# Designing a minibinder against a RelE-like toxin

The target is a bacterial RelE-like cytotoxic translational repressor of a toxin-antitoxin stability system.

Target sequence: MAYTSTVKYAPMSLVEMPEFTERAEELLSEEQCYELLTHIAQNPECGDVMPGTGGVRKLRWALAGKGKRGGARVIYYYHDRHMPILLITMYPKSAKRDLSQAEKNELKKLMPVLVTTYKSRRRGER

Starting binder: EDDARKRFLELSEERAASFGLSDLIRKLLRAFIKLFSDEDAVDALEEDFEEVADAKDGERSRGVLRFDDDDEPLRVYVVVFDEE

A model of the two together, with the target as the first chain:
Amino acid sequence: MAYTSTVKYAPMSLVEMPEFTERAEELLSEEQCYELLTHIAQNPECGDVMPGTGGVRKLRWALAGKGKRGGARVIYYYHDRHMPILLITMYPKSAKRDLSQAEKNELKKLMPVLVTTYKSRRRGER
Amino acid sequence: EDDARKRFLELSEERAASFGLSDLIRKLLRAFIKLFSDEDAVDALEEDFEEVADAKDGERSRGVLRFDDDDEPLRVYVVVFDEE
């Protein structure tokens, strides 16, 4: 049997950074946002790793009402299941805005330190 | 570990105050500072995990992390699903 009946369910937390919250409120209905967040929680590696960012991912997501050219880019960070997914920002495909090299460099510096700091605290602040 | 966290916060505050950062990175740094300055913020995330861990597959919870000196909460979303 391919599936196993487990008595445990694994939660996944996502934390919205302020830029993401602002952009998502402009681009998505509440229900559409829930669909996006659930998709990422269930498929945390679905976005492509952006080179030079320390593991930040970009996911292409369809926007309702935009037709075949409608879409958004969701920028998020996933390390492992013991840390919440960080939703960094979102922008419509039409904005044609990628992260600058300077922004990628800053993310590369930040992500390892954030992971280390969060995991040290979570393990009982030893 | 407290020293490492204090050093992280000190360096992050210095970086967030520097000029030349994009608004995206500055906002991100400020959010990280809030998240790790508040002793209860990580505990609040863990409490959300515990509540949802007793839930059925597909259940969802939405909330906010609030900080003592700041009106800008961080939104949190938790979903429960079967491990495969």

All structures and binding effects described here are computed, not measured.

## The binder's second helix and second strand

Problem. Binder Leu24, in helix 2, rests against target Glu19 and Thr89; binder Val80, in strand 2, against target Tyr9 and Pro11. What does L24Y/V80I do?

Solution. Predicted binding is much weaker, and no reliable pose emerges to explain why. The starting design remains the parent.

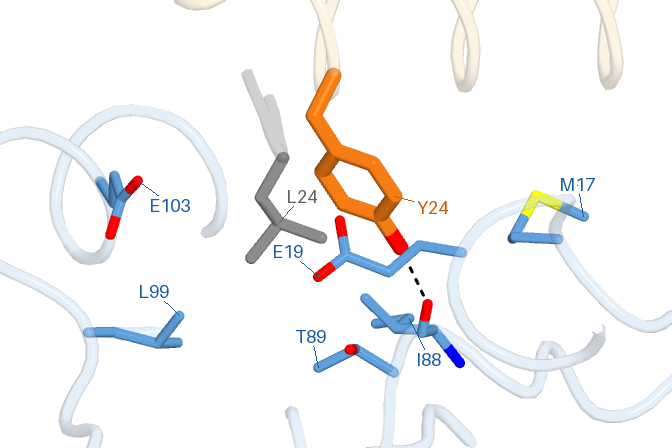
L24Y near target Glu19, Ile88 and Thr89, with the old side chain gray, the new one orange and target residues blue. The close-ups each come from a single predicted structure, whose polar contacts are dashed; the discussion ignores those that don't recur across predictions.

Problem. The binder's terminal Glu1 touches target Arg126, its Phe32 in helix 2 contacts target Met17, Leu86, Leu110, Met111 and Leu114, and its Val79 pairs backbones with target Met12. How does E1L/F32Y/V79E fare?

Solution. This candidate has far weaker predicted binding and no trustworthy pose. A hydroxyl may be costly among these nonpolar residues, but any of the substitutions could be responsible.

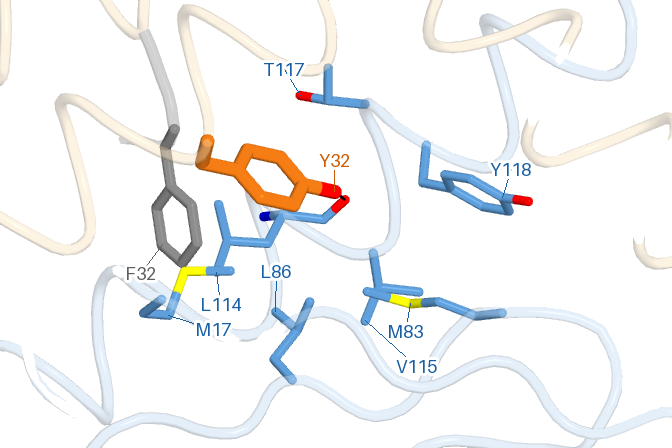
F32Y with target Met17, Leu86 and Leu114.

Problem. Binder Val78 lies against target Ser13. What happens when the Leu24 substitution returns in L24Y/V78T?

Solution. Predicted binding weakens. Tyr24 trades target Thr89 for Ile88, Leu99 and Glu103, and Thr78 hydrogen-bonds to target Ser13. Binder Glu46 loses its salt bridge to target Arg122, so losses elsewhere may outweigh the new contacts.

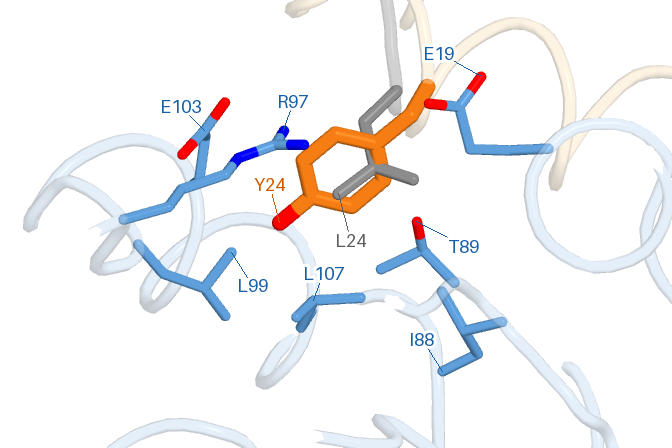
L24Y with target Glu19, Ile88, Leu99 and Glu103.

## Around the binder's third helix

Problem. Binder Phe36, in helix 2, covers target Leu114, Thr117 and Tyr118. Its Leu45, in helix 3, meets target Val15, while its Arg60, in strand 1, grazes target Tyr34 and Thr38. What follows from F36P/L45A/R60Q?

Solution. The result is weaker predicted binding, with an uncertain pose. Proline and alanine offer less nonpolar surface, and proline may also distort the helix.

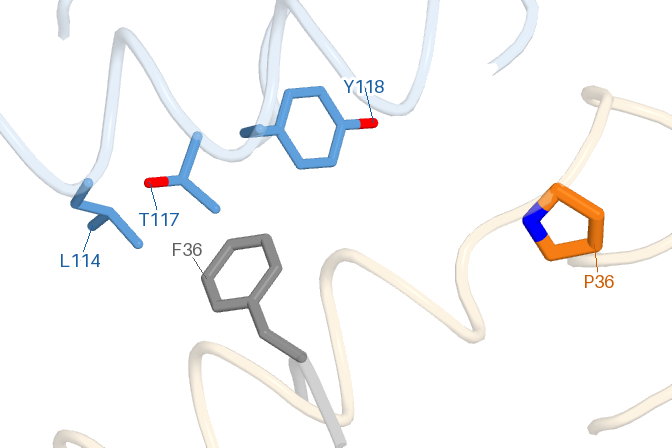
F36P, laid onto the parent's pose, with target Leu114, Thr117 and Tyr118.

Problem. Binder Phe49, in helix 3, lies over target Pro11, Met12 and Ser13. Binder Phe81, in strand 2, pairs with target Ala10 and touches Met12, Ala41 and Gln42. What is the effect of F49R/F81V?

Solution. Predicted binding is stronger, and this candidate becomes the parent. Arg49 touches target Pro11 and His82 and hydrogen-bonds to the backbone of target Arg81, despite the like charge of target Arg122 nearby. Val81 keeps the pairing, and binder Glu46 gains a hydrogen bond to target Tyr118. Arginine's polar reach and valine's preference for strands may both help.

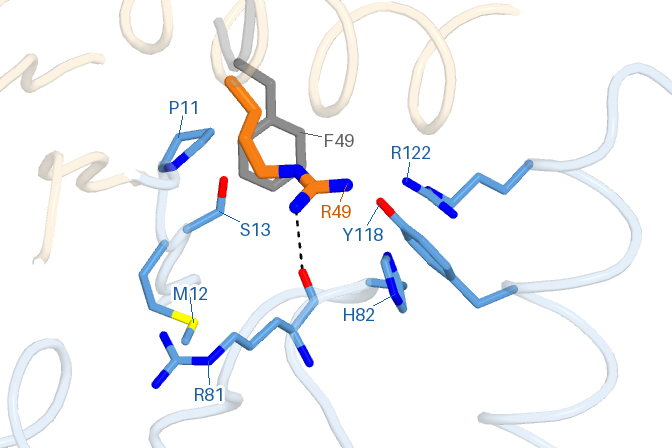
F49R with target Pro11, Arg81, His82 and Arg122.

Problem. Binder Val42, in helix 3, sits against target Tyr118 and Arg121; binder Asp82, in strand 2, only brushes target Val7, Lys8 and Tyr9. How does V42I/D82Q compare?

Solution. Predicted binding is essentially unchanged, so the parent stays. Ile42 keeps the same partners and Gln82 settles against target Val7 and Tyr9, apparently to little advantage.

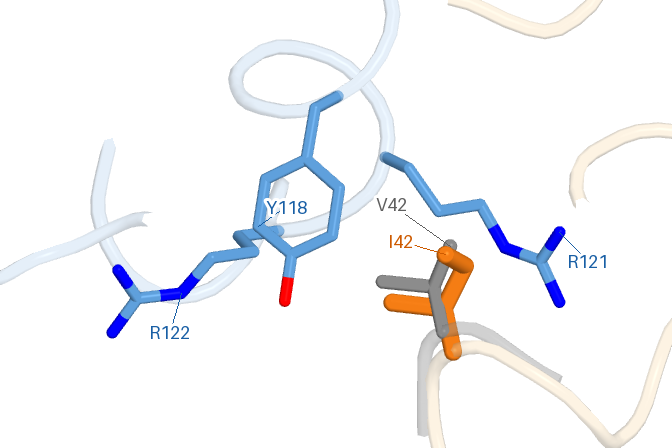
V42I with target Tyr118, Arg121 and Arg122.

## The nonpolar patch and its flanks

Problem. Binder Ser22, in a loop, hydrogen-bonds to target Glu103. Binder Arg75, in strand 2, pairs with target Glu16 and forms a salt bridge with Glu25, and binder Phe32 occupies the nonpolar patch. What does S22Y/F32W/R75L do?

Solution. It weakens predicted binding. Tyr22 loses the hydrogen bond and Leu75 the salt bridge. Trp32 leaves target Met17, Leu110 and Met111, reaching Met83, Tyr118 and the Leu114 backbone, which suggests that the larger ring cannot sit as phenylalanine does.

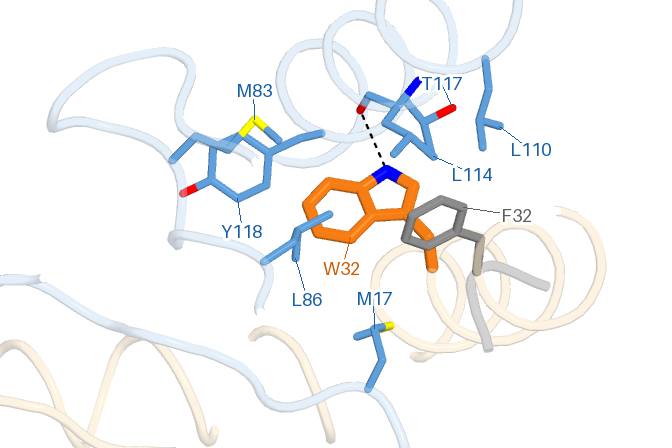
F32W with target Met17, Met83, Leu86, Leu114 and Tyr118.

Problem. Binder Tyr77, in strand 2, pairs with target Leu14, contacts Tyr34 and Leu37, and hydrogen-bonds to Thr38. What happens when it changes alongside binder Phe32, in F32Y/Y77N?

Solution. Binding is predicted to be weaker. Tyr32 retains only target Leu86 and Leu114. Asn77 finds a hydrogen bond to target Glu16 but gives up Tyr34 and Thr38. Reduced packing at both sites is the likely cost.

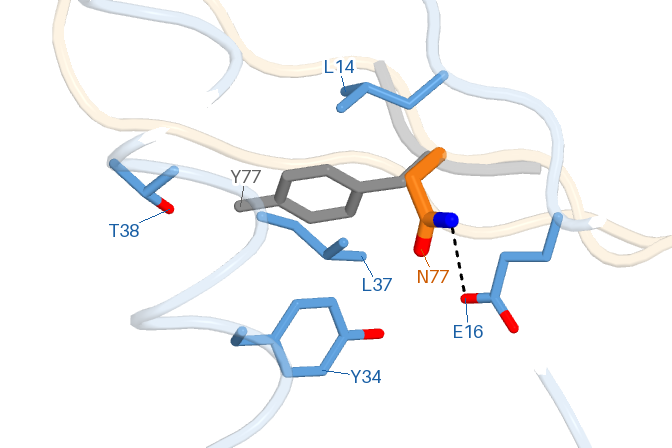
Y77N with target Leu14, Glu16, Tyr34, Leu37 and Thr38.

Problem. Binder Leu28, in helix 2, contacts target Met17 and Leu110. Binder Glu46, in helix 3, bonds to target Tyr118 and Arg122. How does L28K/E46D fare?

Solution. Predicted binding becomes much weaker. Lys28 leaves target Leu110 for Pro18 and Glu19, while Asp46 keeps only the salt bridge to Arg122. A charge probably suits the nonpolar patch poorly, and aspartate seems too short to serve both partners.

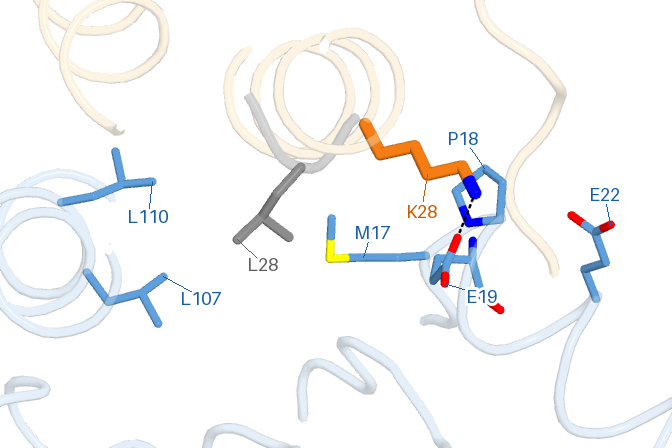
L28K with target Met17, Pro18, Glu19 and Leu110.

## The binder's first helix and both ends of its second strand

Problem. Binder Ser12, in helix 1, has no lasting target contact, and binder Val80 now rests on target Tyr9. What follows from S12L/V80L?

Solution. Stronger predicted binding makes this candidate the parent. Leu12 grazes target Leu110, Leu80 sits on target Pro11, and binder Val81 gains target Met12. Better packing along the strand may help, as may leucine's preference for helices, though the effects cannot be separated.

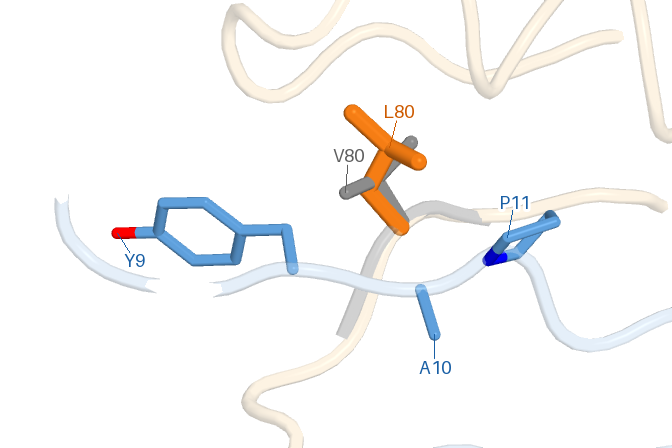
V80L with target Tyr9, Ala10 and Pro11.

Problem. Binder Phe8, in helix 1, covers target Val113, Leu114 and Thr117, and binder Arg75 still holds target Glu16 and Glu25. What is the effect of F8L/R75F?

Solution. Predicted binding is far weaker. Leu8 only skims target Val113 and Thr117, and Phe75 has no stable contact, even through its backbone. Both losses plausibly contribute.

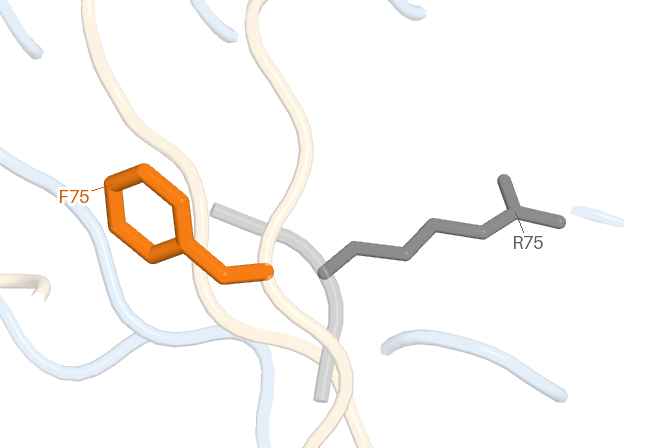
R75F, with the parent laid onto the new pose and no target residue near enough to draw.

Problem. Binder Arg5, in helix 1, lies against target Arg121. Binder Arg49 bonds to the backbones of target Pro11 and Arg81, near Arg122, and binder Val81 touches target Met12, Ala41 and Gln42. How does R5H/R49E/V81F compare?

Solution. Much weaker binding is predicted. His5 hydrogen-bonds to target Arg121 and Glu49 forms a salt bridge with target Arg122, but position 49's backbone bonds vanish, as does the bond from binder Glu46 to target Tyr118. Phe81 loses target Met12 and Ala41. Better charge matching apparently cannot offset these losses.

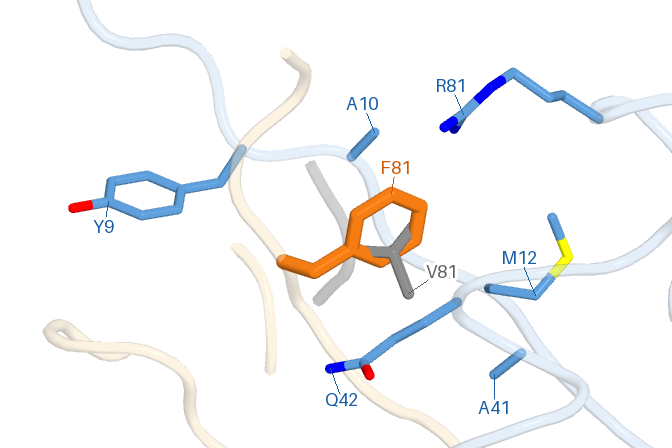
V81F with target Ala10, Met12, Ala41 and Gln42.

Problem. Binder Ser22 bonds to target Glu103, and binder Val78 touches target Ser13. What does S22H/V78L do?

Solution. Predicted binding ends up much weaker. Both residues keep their partners, although His22 lacks the hydrogen bond. The contacts do not explain so large a drop.

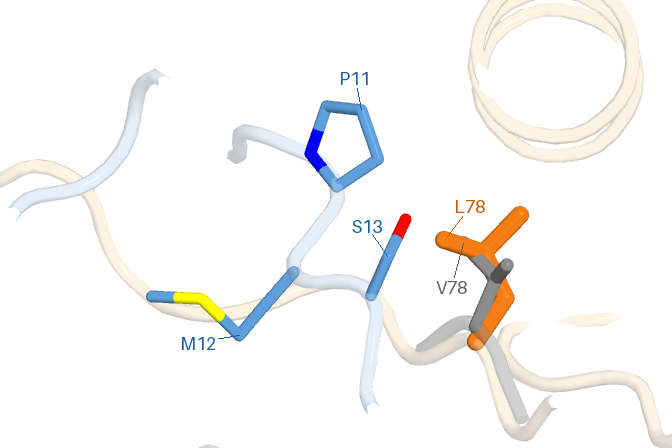
V78L with target Pro11, Met12 and Ser13.

Problem. Binder Leu29, in helix 2, meets target Leu110, and binder Arg75 reaches target Glu25. What happens with L29F/R75T?

Solution. The candidate is weaker in predicted binding. Phe29 stays on target Leu110, and Thr75 keeps the pairing with target Glu16. The missing salt bridge to Glu25 is a likely cause.

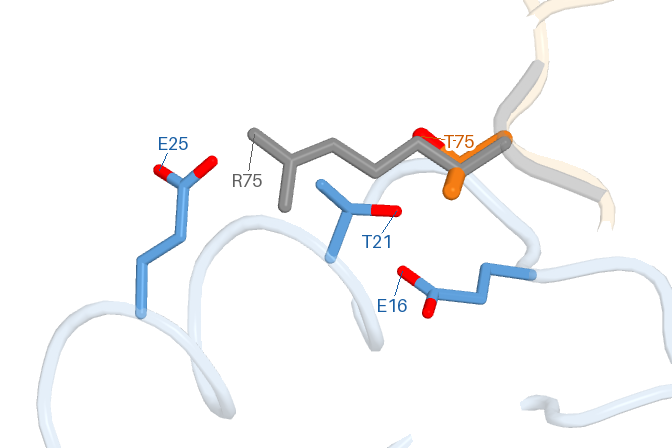
R75T with target Glu16, Thr21 and Glu25.

Problem. Binder Phe8 covers target Val113, Leu114 and Thr117; binder Val76 brushes target Leu14 and Val15; binder Val81 pairs with target Ala10. How does F8Q/V76F/V81E fare?

Solution. Predicted binding is much weaker. Gln8 hydrogen-bonds to target Thr117 but loses Leu114, and Phe76 rests on target Val15. Glu81 no longer pairs with target Ala10, nor binder Glu83 with target Lys8, suggesting that the strand's end peels away.

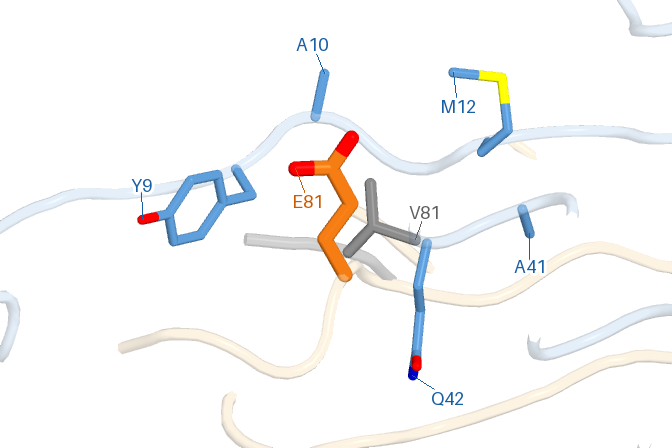
V81E with target Ala10, Met12, Ala41 and Gln42.

Problem. Binder Ser22 bonds to target Glu103, while binder Phe32 contacts target Met17, Leu86, Met111 and Leu114. What follows from S22A/F32K?

Solution. Far weaker predicted binding accompanies a shifted pose. Ala22 loses contact, and Lys32 leaves the patch, making only a backbone hydrogen bond to target Arg121. Burying a charge there is probably too costly.

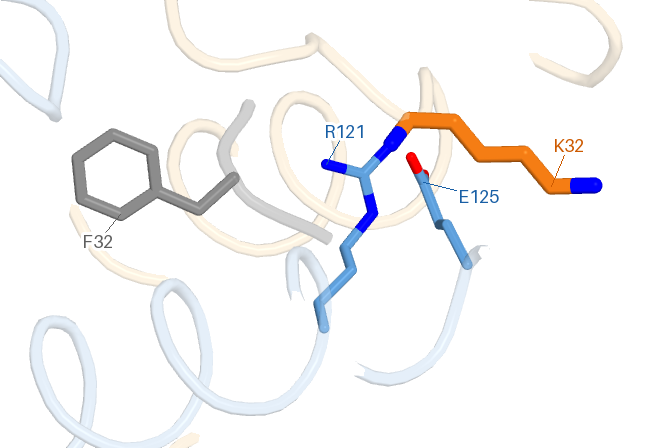
F32K near target Arg121 and Glu125, with the parent laid onto the new pose.

Problem. Binder Arg5 faces target Arg121. Binder Lys27, in helix 2, forms salt bridges with target Glu19 and Glu22 near Arg23, and binder Arg75 forms one with target Glu25. What is the effect of R5T/K27R/R75K?

Solution. Predicted binding strengthens, and this candidate becomes the parent. Thr5 scarcely touches target Arg121, which now hydrogen-bonds to the backbones of binder Phe36 and Asp38. Arg27 keeps target Glu22 and adds Pro18; Lys75 keeps target Glu25 and adds Thr21. Relieved repulsion at Arg121 may contribute, but no substitution is isolated.

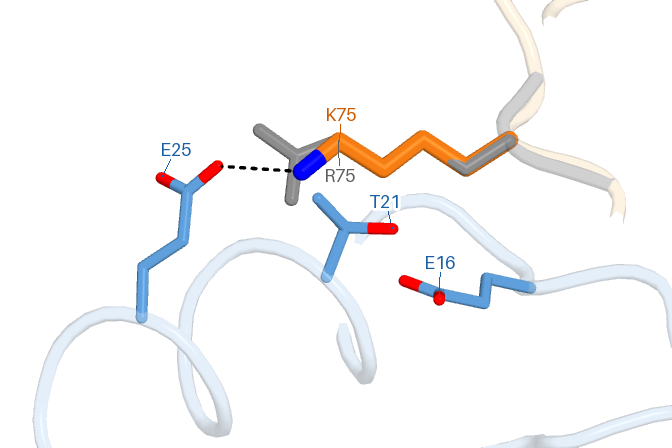
R75K with target Glu16, Thr21 and Glu25.

Problem. Binder Leu12 grazes target Leu110, and binder Lys75 engages target Glu16, Thr21 and Glu25. How does L12S/K75V compare?

Solution. Predicted binding is weaker. Ser12 makes no lasting contact, and Val75 retains only target Glu16, again suggesting that the salt bridge to Glu25 matters.

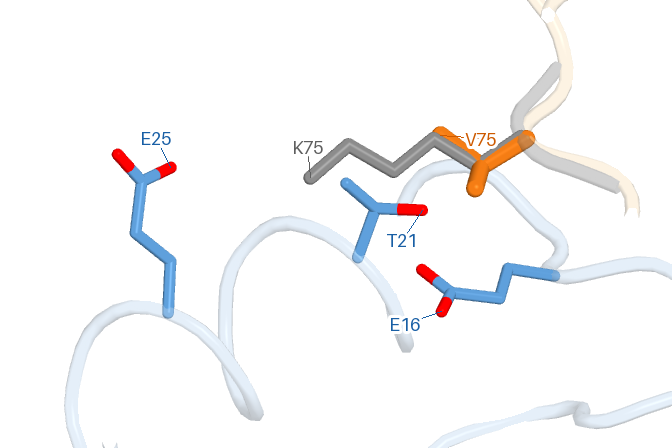
K75V with target Glu16, Thr21 and Glu25.

Problem. Binder Phe8 lies across target Val113, Leu114 and Thr117, while binder Pro73, in a loop, has no steady partner. What does F8Y/P73G do?

Solution. Weaker binding is predicted. Tyr8 keeps only target Val113, and Gly73 gains no partner. The hydroxyl may displace the ring, or glycine may loosen the loop before strand 2.

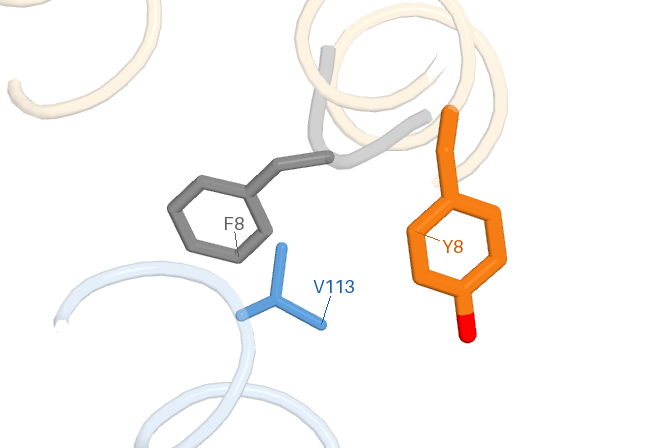
F8Y near target Val113, with the parent laid onto the new pose.

## What the target wants

The best design carries R5T/S12L/K27R/F49R/R75K/V80L/F81V. Its modelled interface is confident, and its predicted binding is much stronger than the starting design's.

Final binder: EDDATKRFLELLEERAASFGLSDLIRRLLRAFIKLFSDEDAVDALEEDREEVADAKDGERSRGVLRFDDDDEPLKVYVVLVDEE

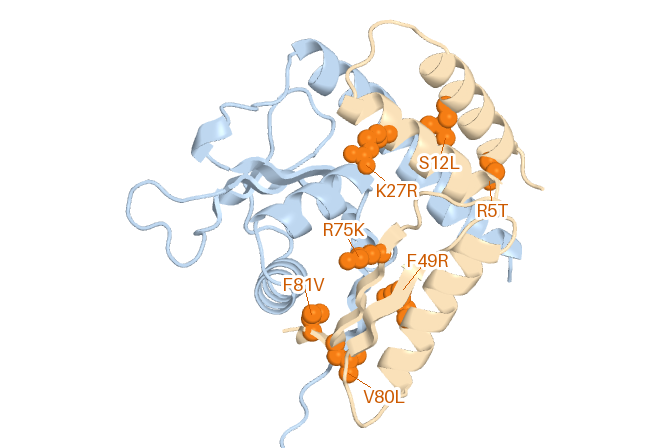
The final complex, with the target pale blue, the binder pale orange and side chains that differ from the start as orange spheres.

Because substitutions always come in groups, preferences at single positions are inferences. The predictions favor nonpolar side chains against the target's Met17, Leu86 and Leu110-to-Tyr118 surface: phenylalanine at binder positions 8, 32 and 36, and leucine at 28. They also favor an intact strand, binder Lys75 to Glu83, paired with target Glu16 to Lys8, with tyrosine at 77, valine at 78 and 81, and leucine at 80.

Around these, the favored polar contacts run from binder Ser22 to target Glu103, binder Arg27 to target Glu22, binder Glu46 to target Tyr118, and binder Arg49 to the target backbone. Binder position 75 needs a long, positive side chain for target Glu25, while position 5 may be better small and neutral beside target Arg121.

The predictions disfavor charges at binder positions 28, 32 and 81, larger rings at 8, 24 and 32, and uncharged residues at 75. A new hydrogen bond or salt bridge seems a poor trade for established packing or strand pairing.